The target was 6-carboxy-5,6,7,8-tetrahydropterin synthase from Micrococcales.

Target sequence: MLARNYLQPGGEEPDRHPDKKEKTMFGLTVNDHVMIAHSLPDEFFGSAQGMHGATLDVSASFTRPSLDEHSVVLDIGEAMSMLDAALSPLRYANLDEHPDFAGKLSTTEAIAEYIGQRLTESLADRPEIGISIELRENPRAAITYTVPESA

Starting minibinder sequence: MAEEILELFREARRELGDGAMPEEEAERAAEVLVEILEELGVELTPEEREEQVKKVAVVYLVVGDDPELFRRIVREVVEDLRRELRRRRR

A model of the two together, with the target as the first chain:
Amino acid sequence: MLARNYLQPGGEEPDRHPDKKEKTMFGLTVNDHVMIAHSLPDEFFGSAQGMHGATLDVSASFTRPSLDEHSVVLDIGEAMSMLDAALSPLRYANLDEHPDFAGKLSTTEAIAEYIGQRLTESLADRPEIGISIELRENPRAAITYTVPESA
Amino acid sequence: MAEEILELFREARRELGDGAMPEEEAERAAEVLVEILEELGVELTPEEREEQVKKVAVVYLVVGDDPELFRRIVREVVEDLRRELRRRRR
Repeated sequence: MLARNYLQPGGEEPDRHPDKKEKTMFGLTVNDHVMIAHSLPDEFFGSAQGMHGATLDVSASFTRPSLDEHSVVLDIGEAMSMLDAALSPLRYANLDEHPDFAGKLSTTEAIAEYIGQRLTESLADRPEIGISIELRENPRAAITYTVPESA
Repeated sequence: MAEEILELFREARRELGDGAMPEEEAERAAEVLVEILEELGVELTPEEREEQVKKVAVVYLVVGDDPELFRRIVREVVEDLRRELRRRRR
């Protein structure tokens, strides 16, 4: 057995990396879905170039290193309401006519970023809470967007 | 109201592309929306009517070939607006 310590030996020790200092992250995930229509007019997208409808399954994950005064990440009802509010402009929308997607392709990645940014706005007073979005158009693949740590 | 809603579906059909929603499906979608509005007692302004029709046209693109599911989702669309209208009155 190699009874070596788990720390990497060597003369080049990383400086204090913010993410490396945190040992535990608590997470709350809430789920919803949206129906949208869009076109993706670029030959890269093949049959998805034309106008079509889709159901996107949405998971929003909220993370924090320490629980709040009630020993939770967030109130689950509040988390569900914030996700509902973030999704509201997308529900049953034709994204080709949506002003927040004007001039860009409404790919699953772009939609995930949109949702994550709206949740960031809702949690502006609690910047310690990390946010990530997972979108699934089908059960075999997911797109993930993790909101960058504040600058 | 029924005639106006049908005309709005015909316009939405043309905006989505003619093959996306056949004319007979626009007629059926209009009937479903009118029936649900009547069942729920919801009255819409012209602007709200146009918005609801556009949303229902998107629902058709997602689930239009399943009539039972289509009707259920259209009801959810109308109920969402009804809740929104009640909030605006406060």

All structures were modelled, and all effects on binding were predicted from those models rather than measured.

## Mutant 1

The binder received L to M at position 61 and V to D at position 62, both in helix 3. L61 had packed against target M51, and V62 against target M35, G53 and A54. With these substitutions in place, the binder was predicted to underperform the parent sequence, which was kept. M61 added contact with target H52 and a backbone hydrogen bond to G53, while D62 hydrogen-bonded to target T55. The cost of placing a carboxylate against a largely nonpolar patch may have outweighed these gains.

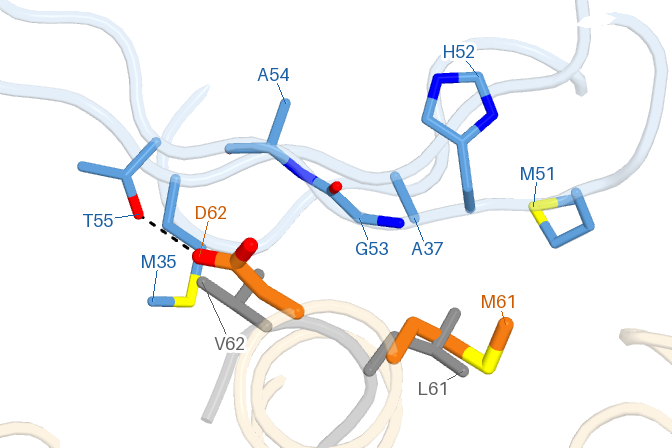
L to M at position 61 and V to D at position 62 near target M35, M51 and T55, with old side chains gray, new ones orange and target residues blue. Dashes in these pictures mark polar contacts in a single prediction; the text goes by what most predictions agree on, which may be fewer bonds.

## Mutant 2

Q to A at position 52 (helix 3) was paired with I to T at position 73 (helix 4). Binder Q52 had no steady target contact, whereas I73 had touched target M35 and Y92. The pair appeared to help predicted binding, and this mutant became the parent sequence. A52 made no lasting contact either, and T73 retained only M35. The contacts did not explain the gain, and neither substitution was tested alone.

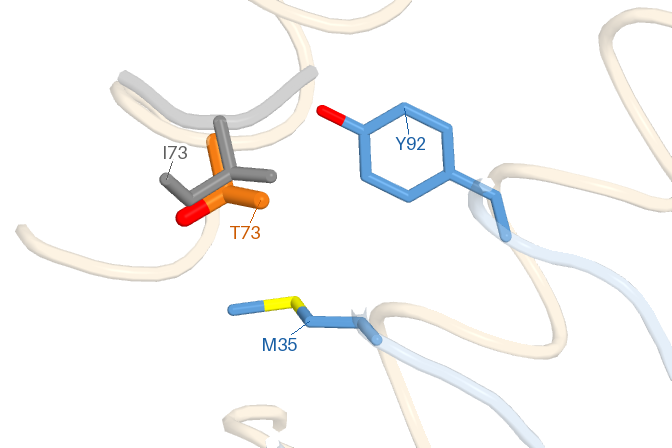
I to T at position 73, with target M35 and Y92.

## Mutant 3

The next substitutions were K to Y at position 54, in helix 3, and V to W at position 77, in helix 4. K54 had only grazed target Y92 and E97, and V77 had rested on Y92. On assessment, the modelled binder fell far below the parent sequence and was discarded. Y54 packed against and hydrogen-bonded to target N94, and W77 stayed on Y92, but binder V58 lost target A93 and N94. The large rings may have shifted helix 3, and a positive charge near E97 was also removed.

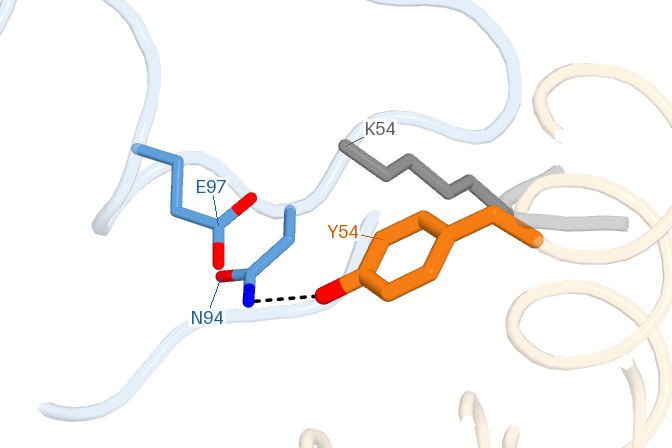
K to Y at position 54, with target N94 and E97.

## Mutant 4

This mutant carried V to L at position 58 and V to M at position 77. V58, in helix 3, had contacted target I36, A37, Y92, A93 and N94, while V77 had met Y92. With both in place, the binder was expected to match the parent sequence, which was retained. L58 exchanged N94 for target M35, and M77 kept Y92. Binder K55 and E76 gained hydrogen bonds to the target R91 backbone and H33, respectively, but binder L16 and L61 lost target M51, and T73 lost M35. These changes plausibly cancelled out.

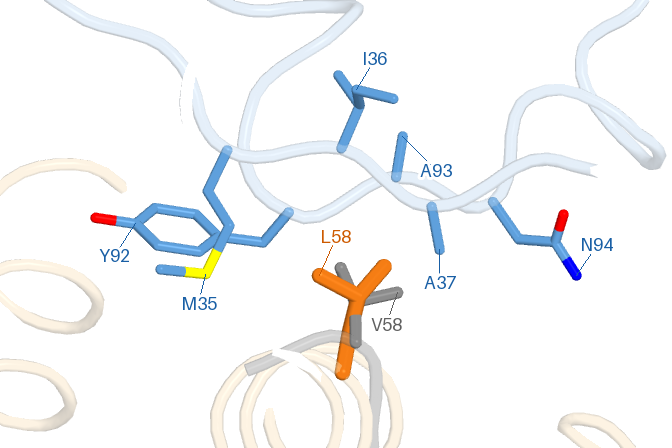
V to L at position 58, with target M35, I36, A37, Y92, A93 and N94.

## Mutant 5

L to W at position 61 was combined with T to V at position 73. The original side chains had lain against target M51 and M35, respectively. The combination seemed to hurt predicted binding and was dropped. W61 reached target H52 as well as M51, and V73 still met M35. Since no contact was lost, the cause was unclear, although the indole may have been too bulky or the threonine hydroxyl useful.

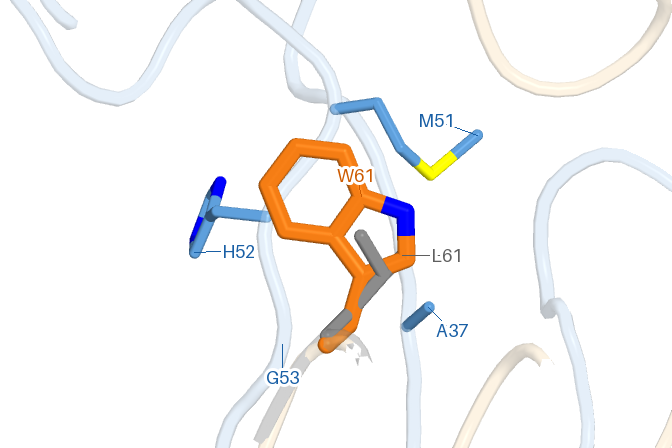
L to W at position 61, with target M51 and H52.

## Mutant 6

Here the substitutions were L to Y at position 61 and V to A at position 62. L61 had touched target M51, and V62 had covered target M35, G53 and A54. When evaluated computationally, the binder underperformed the parent sequence and was set aside. Y61 spread over target A37, M51 and H52, while the smaller A62 lost A54. Every replacement of L61 had now added H52 in a poorer mutant, suggesting that extra reach there was unhelpful, although each came with a second substitution.

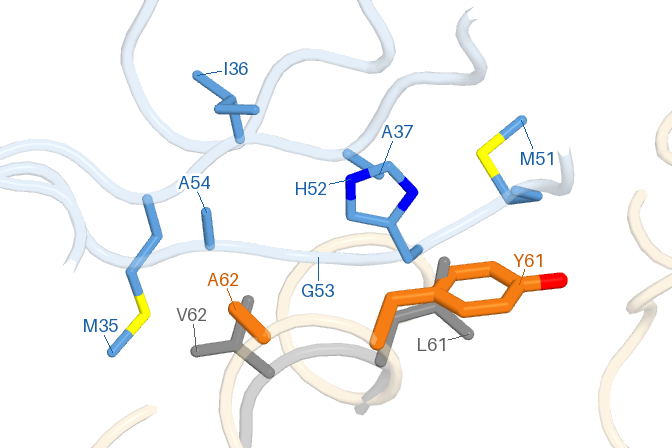
L to Y at position 61 and V to A at position 62, with target M35, A37, M51, H52 and A54.

## Mutant 7

Helix 4 received T to E at position 73 and V to L at position 77, where the old residues had contacted target M35 and Y92, respectively. With this pair, predicted binding was weaker than for the parent sequence, which stayed unchanged. Both new side chains kept those partners, but binder V58 lost target A93 and N94. A charged glutamate was probably a poor neighbor for nonpolar M35, though the leucine could also have contributed.

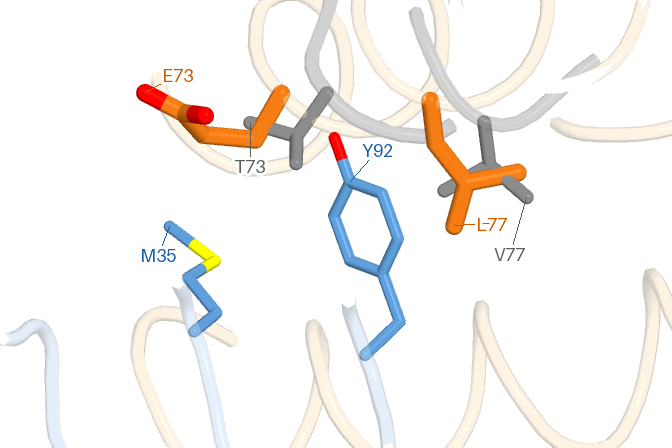
T to E at position 73 and V to L at position 77, with target M35 and Y92.

## Mutant 8

V to M at position 62 accompanied E to I at position 76. V62 had sat on target M35, G53 and A54, and E76, in helix 4, had only brushed target Y92. The substitutions appeared detrimental to modelled binding and were not kept. Both new residues retained the old contacts, but despite gains elsewhere, binder V58 lost target I36, A93 and N94. The longer methionine may have propped helix 3 away from the target.

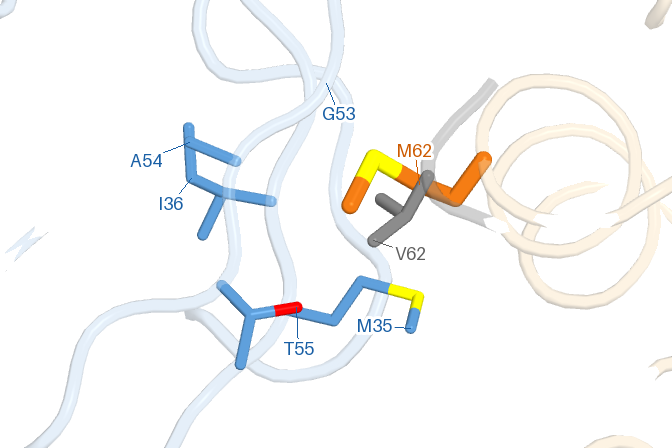
V to M at position 62, with target M35, I36, G53 and A54.

## Mutant 9

The binder was given V to T at position 58 and D to E at position 80. V58 had packed against target I36, A37 and Y92 through N94, and D80, in helix 4, had hydrogen-bonded to Y92. On assessment, it was predicted to perform like the parent sequence, which was kept. T58 lost A93 and N94 but hydrogen-bonded to the Y92 backbone, while E80 only skimmed target R91 and Y92. Threonine's valine-like shape and new bond may have offset the losses.

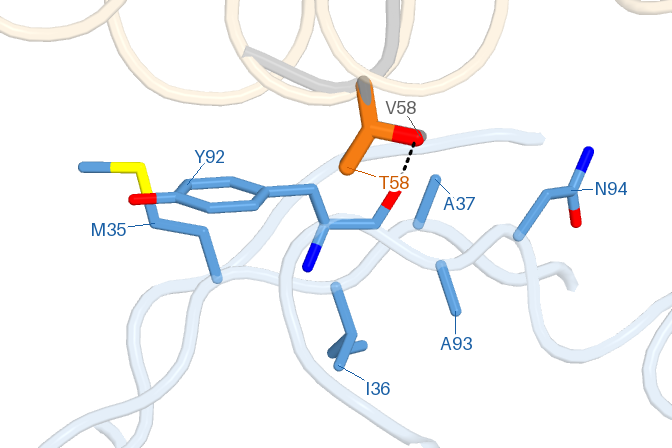
V to T at position 58, with target I36, A37, Y92, A93 and N94.

## Mutant 10

Helix 1 received A to V at position 12 and L to W at position 16. A12 had no persistent target contact, and L16 had touched target M51. With these in place, the binder was predicted to outperform the parent sequence and replaced it. V12 remained out of contact, whereas W16 packed against target M51, N94 and E97 and hydrogen-bonded to E97. Binder K54 also gained a salt bridge with E97. The indole, offering a broad face and an NH donor, was the likelier contributor, though it was not tested alone.

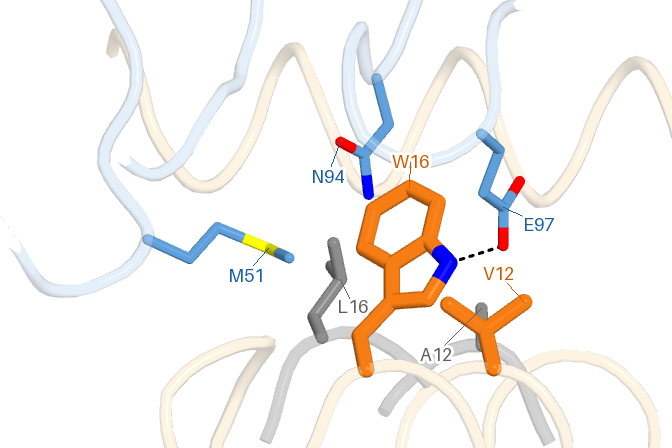
A to V at position 12 and L to W at position 16, with target M51, N94 and E97.

## Mutant 11

M to G at position 1, at the N-terminus, was paired with E to P at position 68, in helix 4. Neither original residue had steadily contacted the target. The pair seemed neutral for predicted binding and was not adopted. Both new residues also lay outside the interface, which probably explained the tolerance.

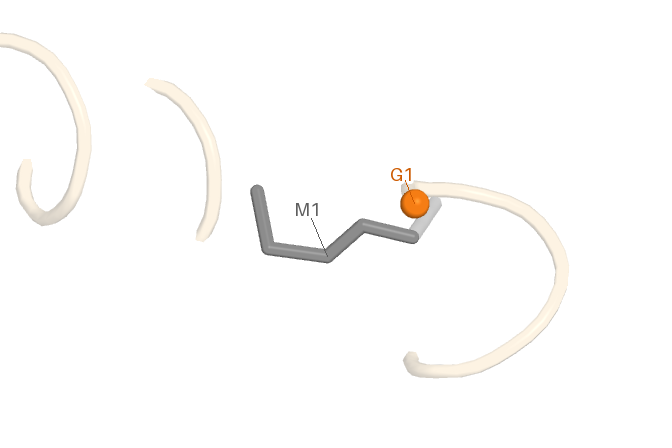
M to G at position 1, with no target residue near enough to be drawn.

## Mutant 12

This mutant carried G to K at position 19 and V to T at position 62. G19, in a loop, had no stable target contact, while V62 had met target M35, G53 and A54. In the computed comparison, the binder performed like the parent sequence, which was retained. K19 stayed clear of the target, and T62 preserved all of valine's contacts. Given the earlier aspartate, alanine and methionine mutants, a compact, β-branched shape appeared to matter here.

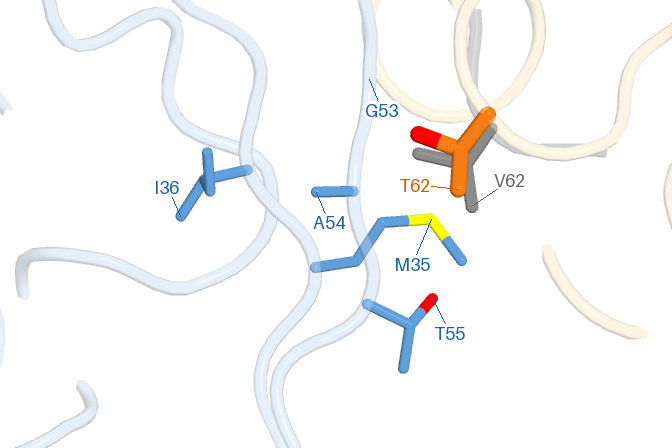
V to T at position 62, with target M35, G53 and A54.

## Mutant 13

The substitutions were E to R at position 11, in helix 1, and V to A at position 63, in helix 3. E11 had no lasting target contact, and V63 had only grazed target M35. With both present, the binder was expected to equal the parent sequence, which was kept. Neither new residue made steady contact, suggesting that both positions were peripheral.

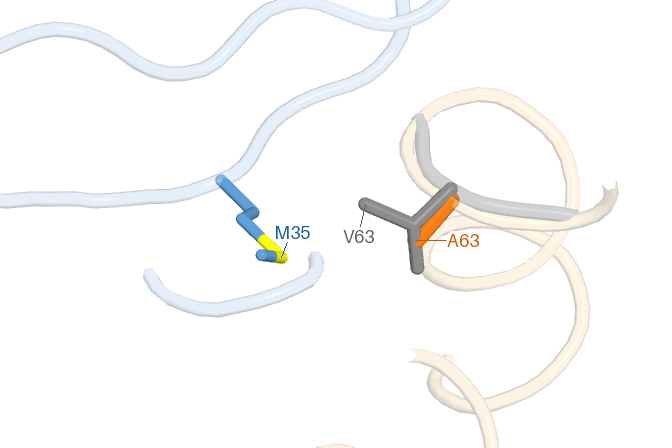
V to A at position 63, with target M35.

## Mutant 14

E to M at position 76 was combined with V to P at position 77. E76 had lightly touched target Y92, and V77 had packed against it. These substitutions seemed to leave modelled binding about the same and were not carried forward. M76 brushed target H33 and Y92, and P77 still met Y92. Although proline usually strains a helix, its small nonpolar ring apparently sufficed here.

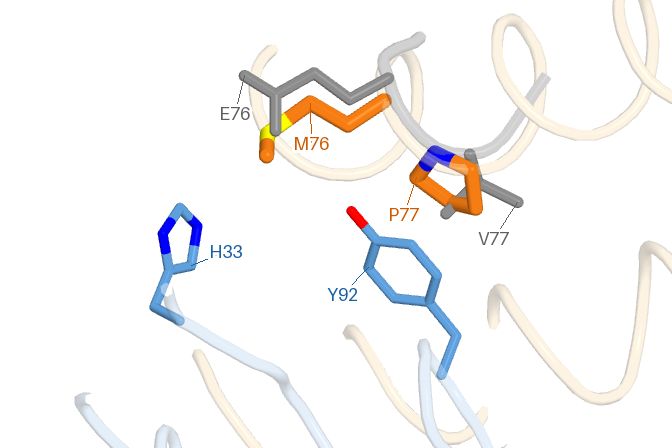
E to M at position 76 and V to P at position 77, with target H33 and Y92.

## Mutant 15

K to Y at position 55, in helix 3, was tested alongside E to M at position 76. K55 had lain against target Y92, which E76 had only skimmed. On evaluation, the binder was predicted to match the parent sequence, which remained in use. Y55 packed against Y92, M76 again grazed target H33 and Y92, and binder D80 hydrogen-bonded to Y92. An aromatic ring and the aliphatic stem of lysine seemed to serve similarly.

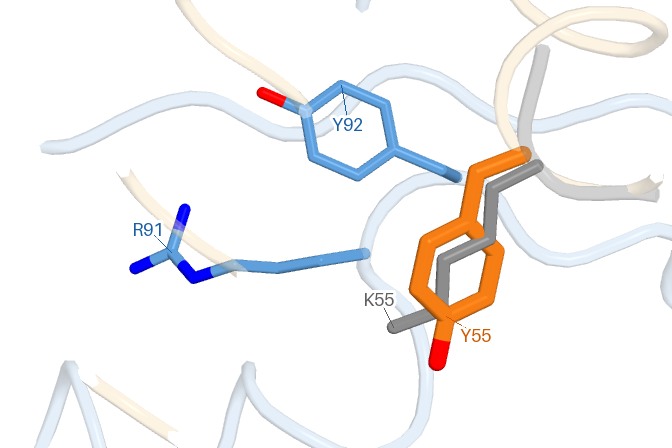
K to Y at position 55, with target R91 and Y92.

## Mutant 16

Helix 1 was given E to Y at position 15 and W to T at position 16. E15 had sat near the like-charged target E97, while W16 had contacted target M51, N94 and E97. With these substitutions, the binder was predicted to fall short of the parent sequence and was rejected. Y15 made no steady contact, T16 only brushed M51, and binder K54 lost its salt bridge with E97. Any relief of charge repulsion was apparently outweighed by losing the tryptophan's packing and hydrogen bond.

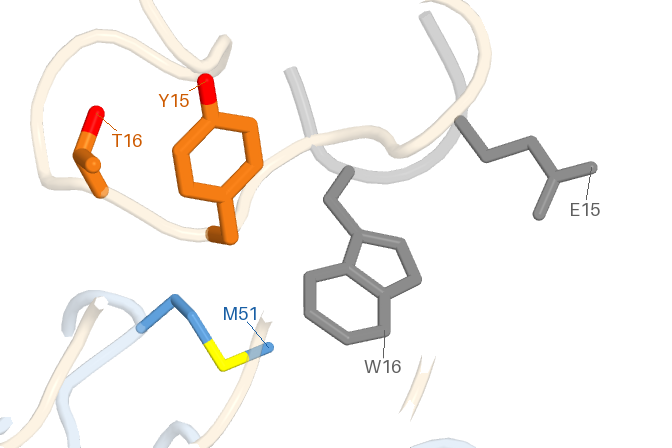
E to Y at position 15 and W to T at position 16 near target M51, with the old binder laid onto the new pose.

## Mutant 17

Helix 3 received V to I at position 58 and V to P at position 62. V58 had contacted target I36, A37 and Y92 through N94, and V62 target M35, G53 and A54. The pair appeared to hurt predicted binding severely and was discarded. I58 kept all of valine's partners, but P62 lost M35, and the salt bridge between binder K54 and target E97 disappeared. Proline, lacking a backbone NH, may have distorted the main binding helix.

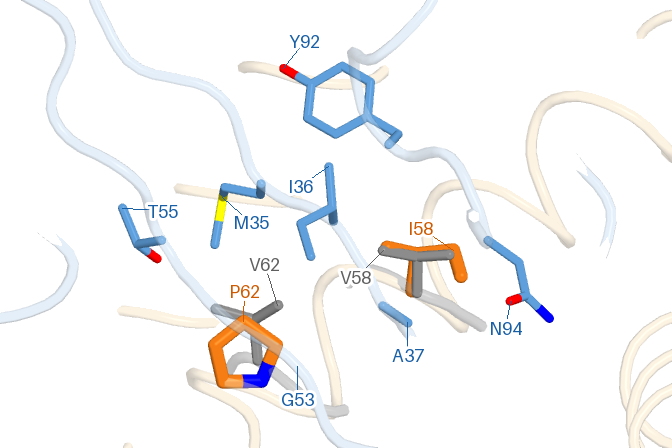
V to I at position 58 and V to P at position 62, with target M35, I36, A37, G53 and Y92.

## Final design and target preferences

Mutant 10 was the best design overall, with a confidently modelled interface and better predicted binding than the starting binder. It carried A to V at position 12, L to W at position 16, Q to A at position 52 and I to T at position 73.

Final sequence: MAEEILELFREVRREWGDGAMPEEEAERAAEVLVEILEELGVELTPEEREEAVKKVAVVYLVVGDDPELFRRTVREVVEDLRRELRRRRR

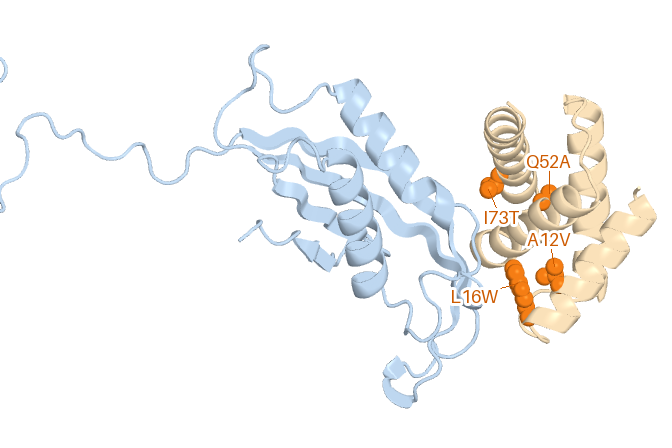
The final complex, with the target pale blue, the binder pale orange and side chains differing from the start as orange spheres.

The predictions favored compact binder side chains against the target strands: valine or threonine at position 62, over M35, G53 and A54, and valine, threonine or leucine at position 58, between I36, A37 and Y92. Target M51 was best served by binder L61 and W16, with W16 and K54 supplying a hydrogen bond and a positive charge to target E97. Threonine was preferred at position 73, beside target M35. Binder K55, V59 and V77 covered target Y92, with tyrosine tolerated at 55 and methionine or proline at 77.

Because substitutions came in pairs, individual assignments remained tentative. The predictions disfavored methionine or aromatic residues at binder position 61, a charge, proline or marked size change at 62, valine or glutamate at 73, a small residue at 16, and large rings at 54 and 77 together. Additional contacts alone did not reliably improve predicted binding.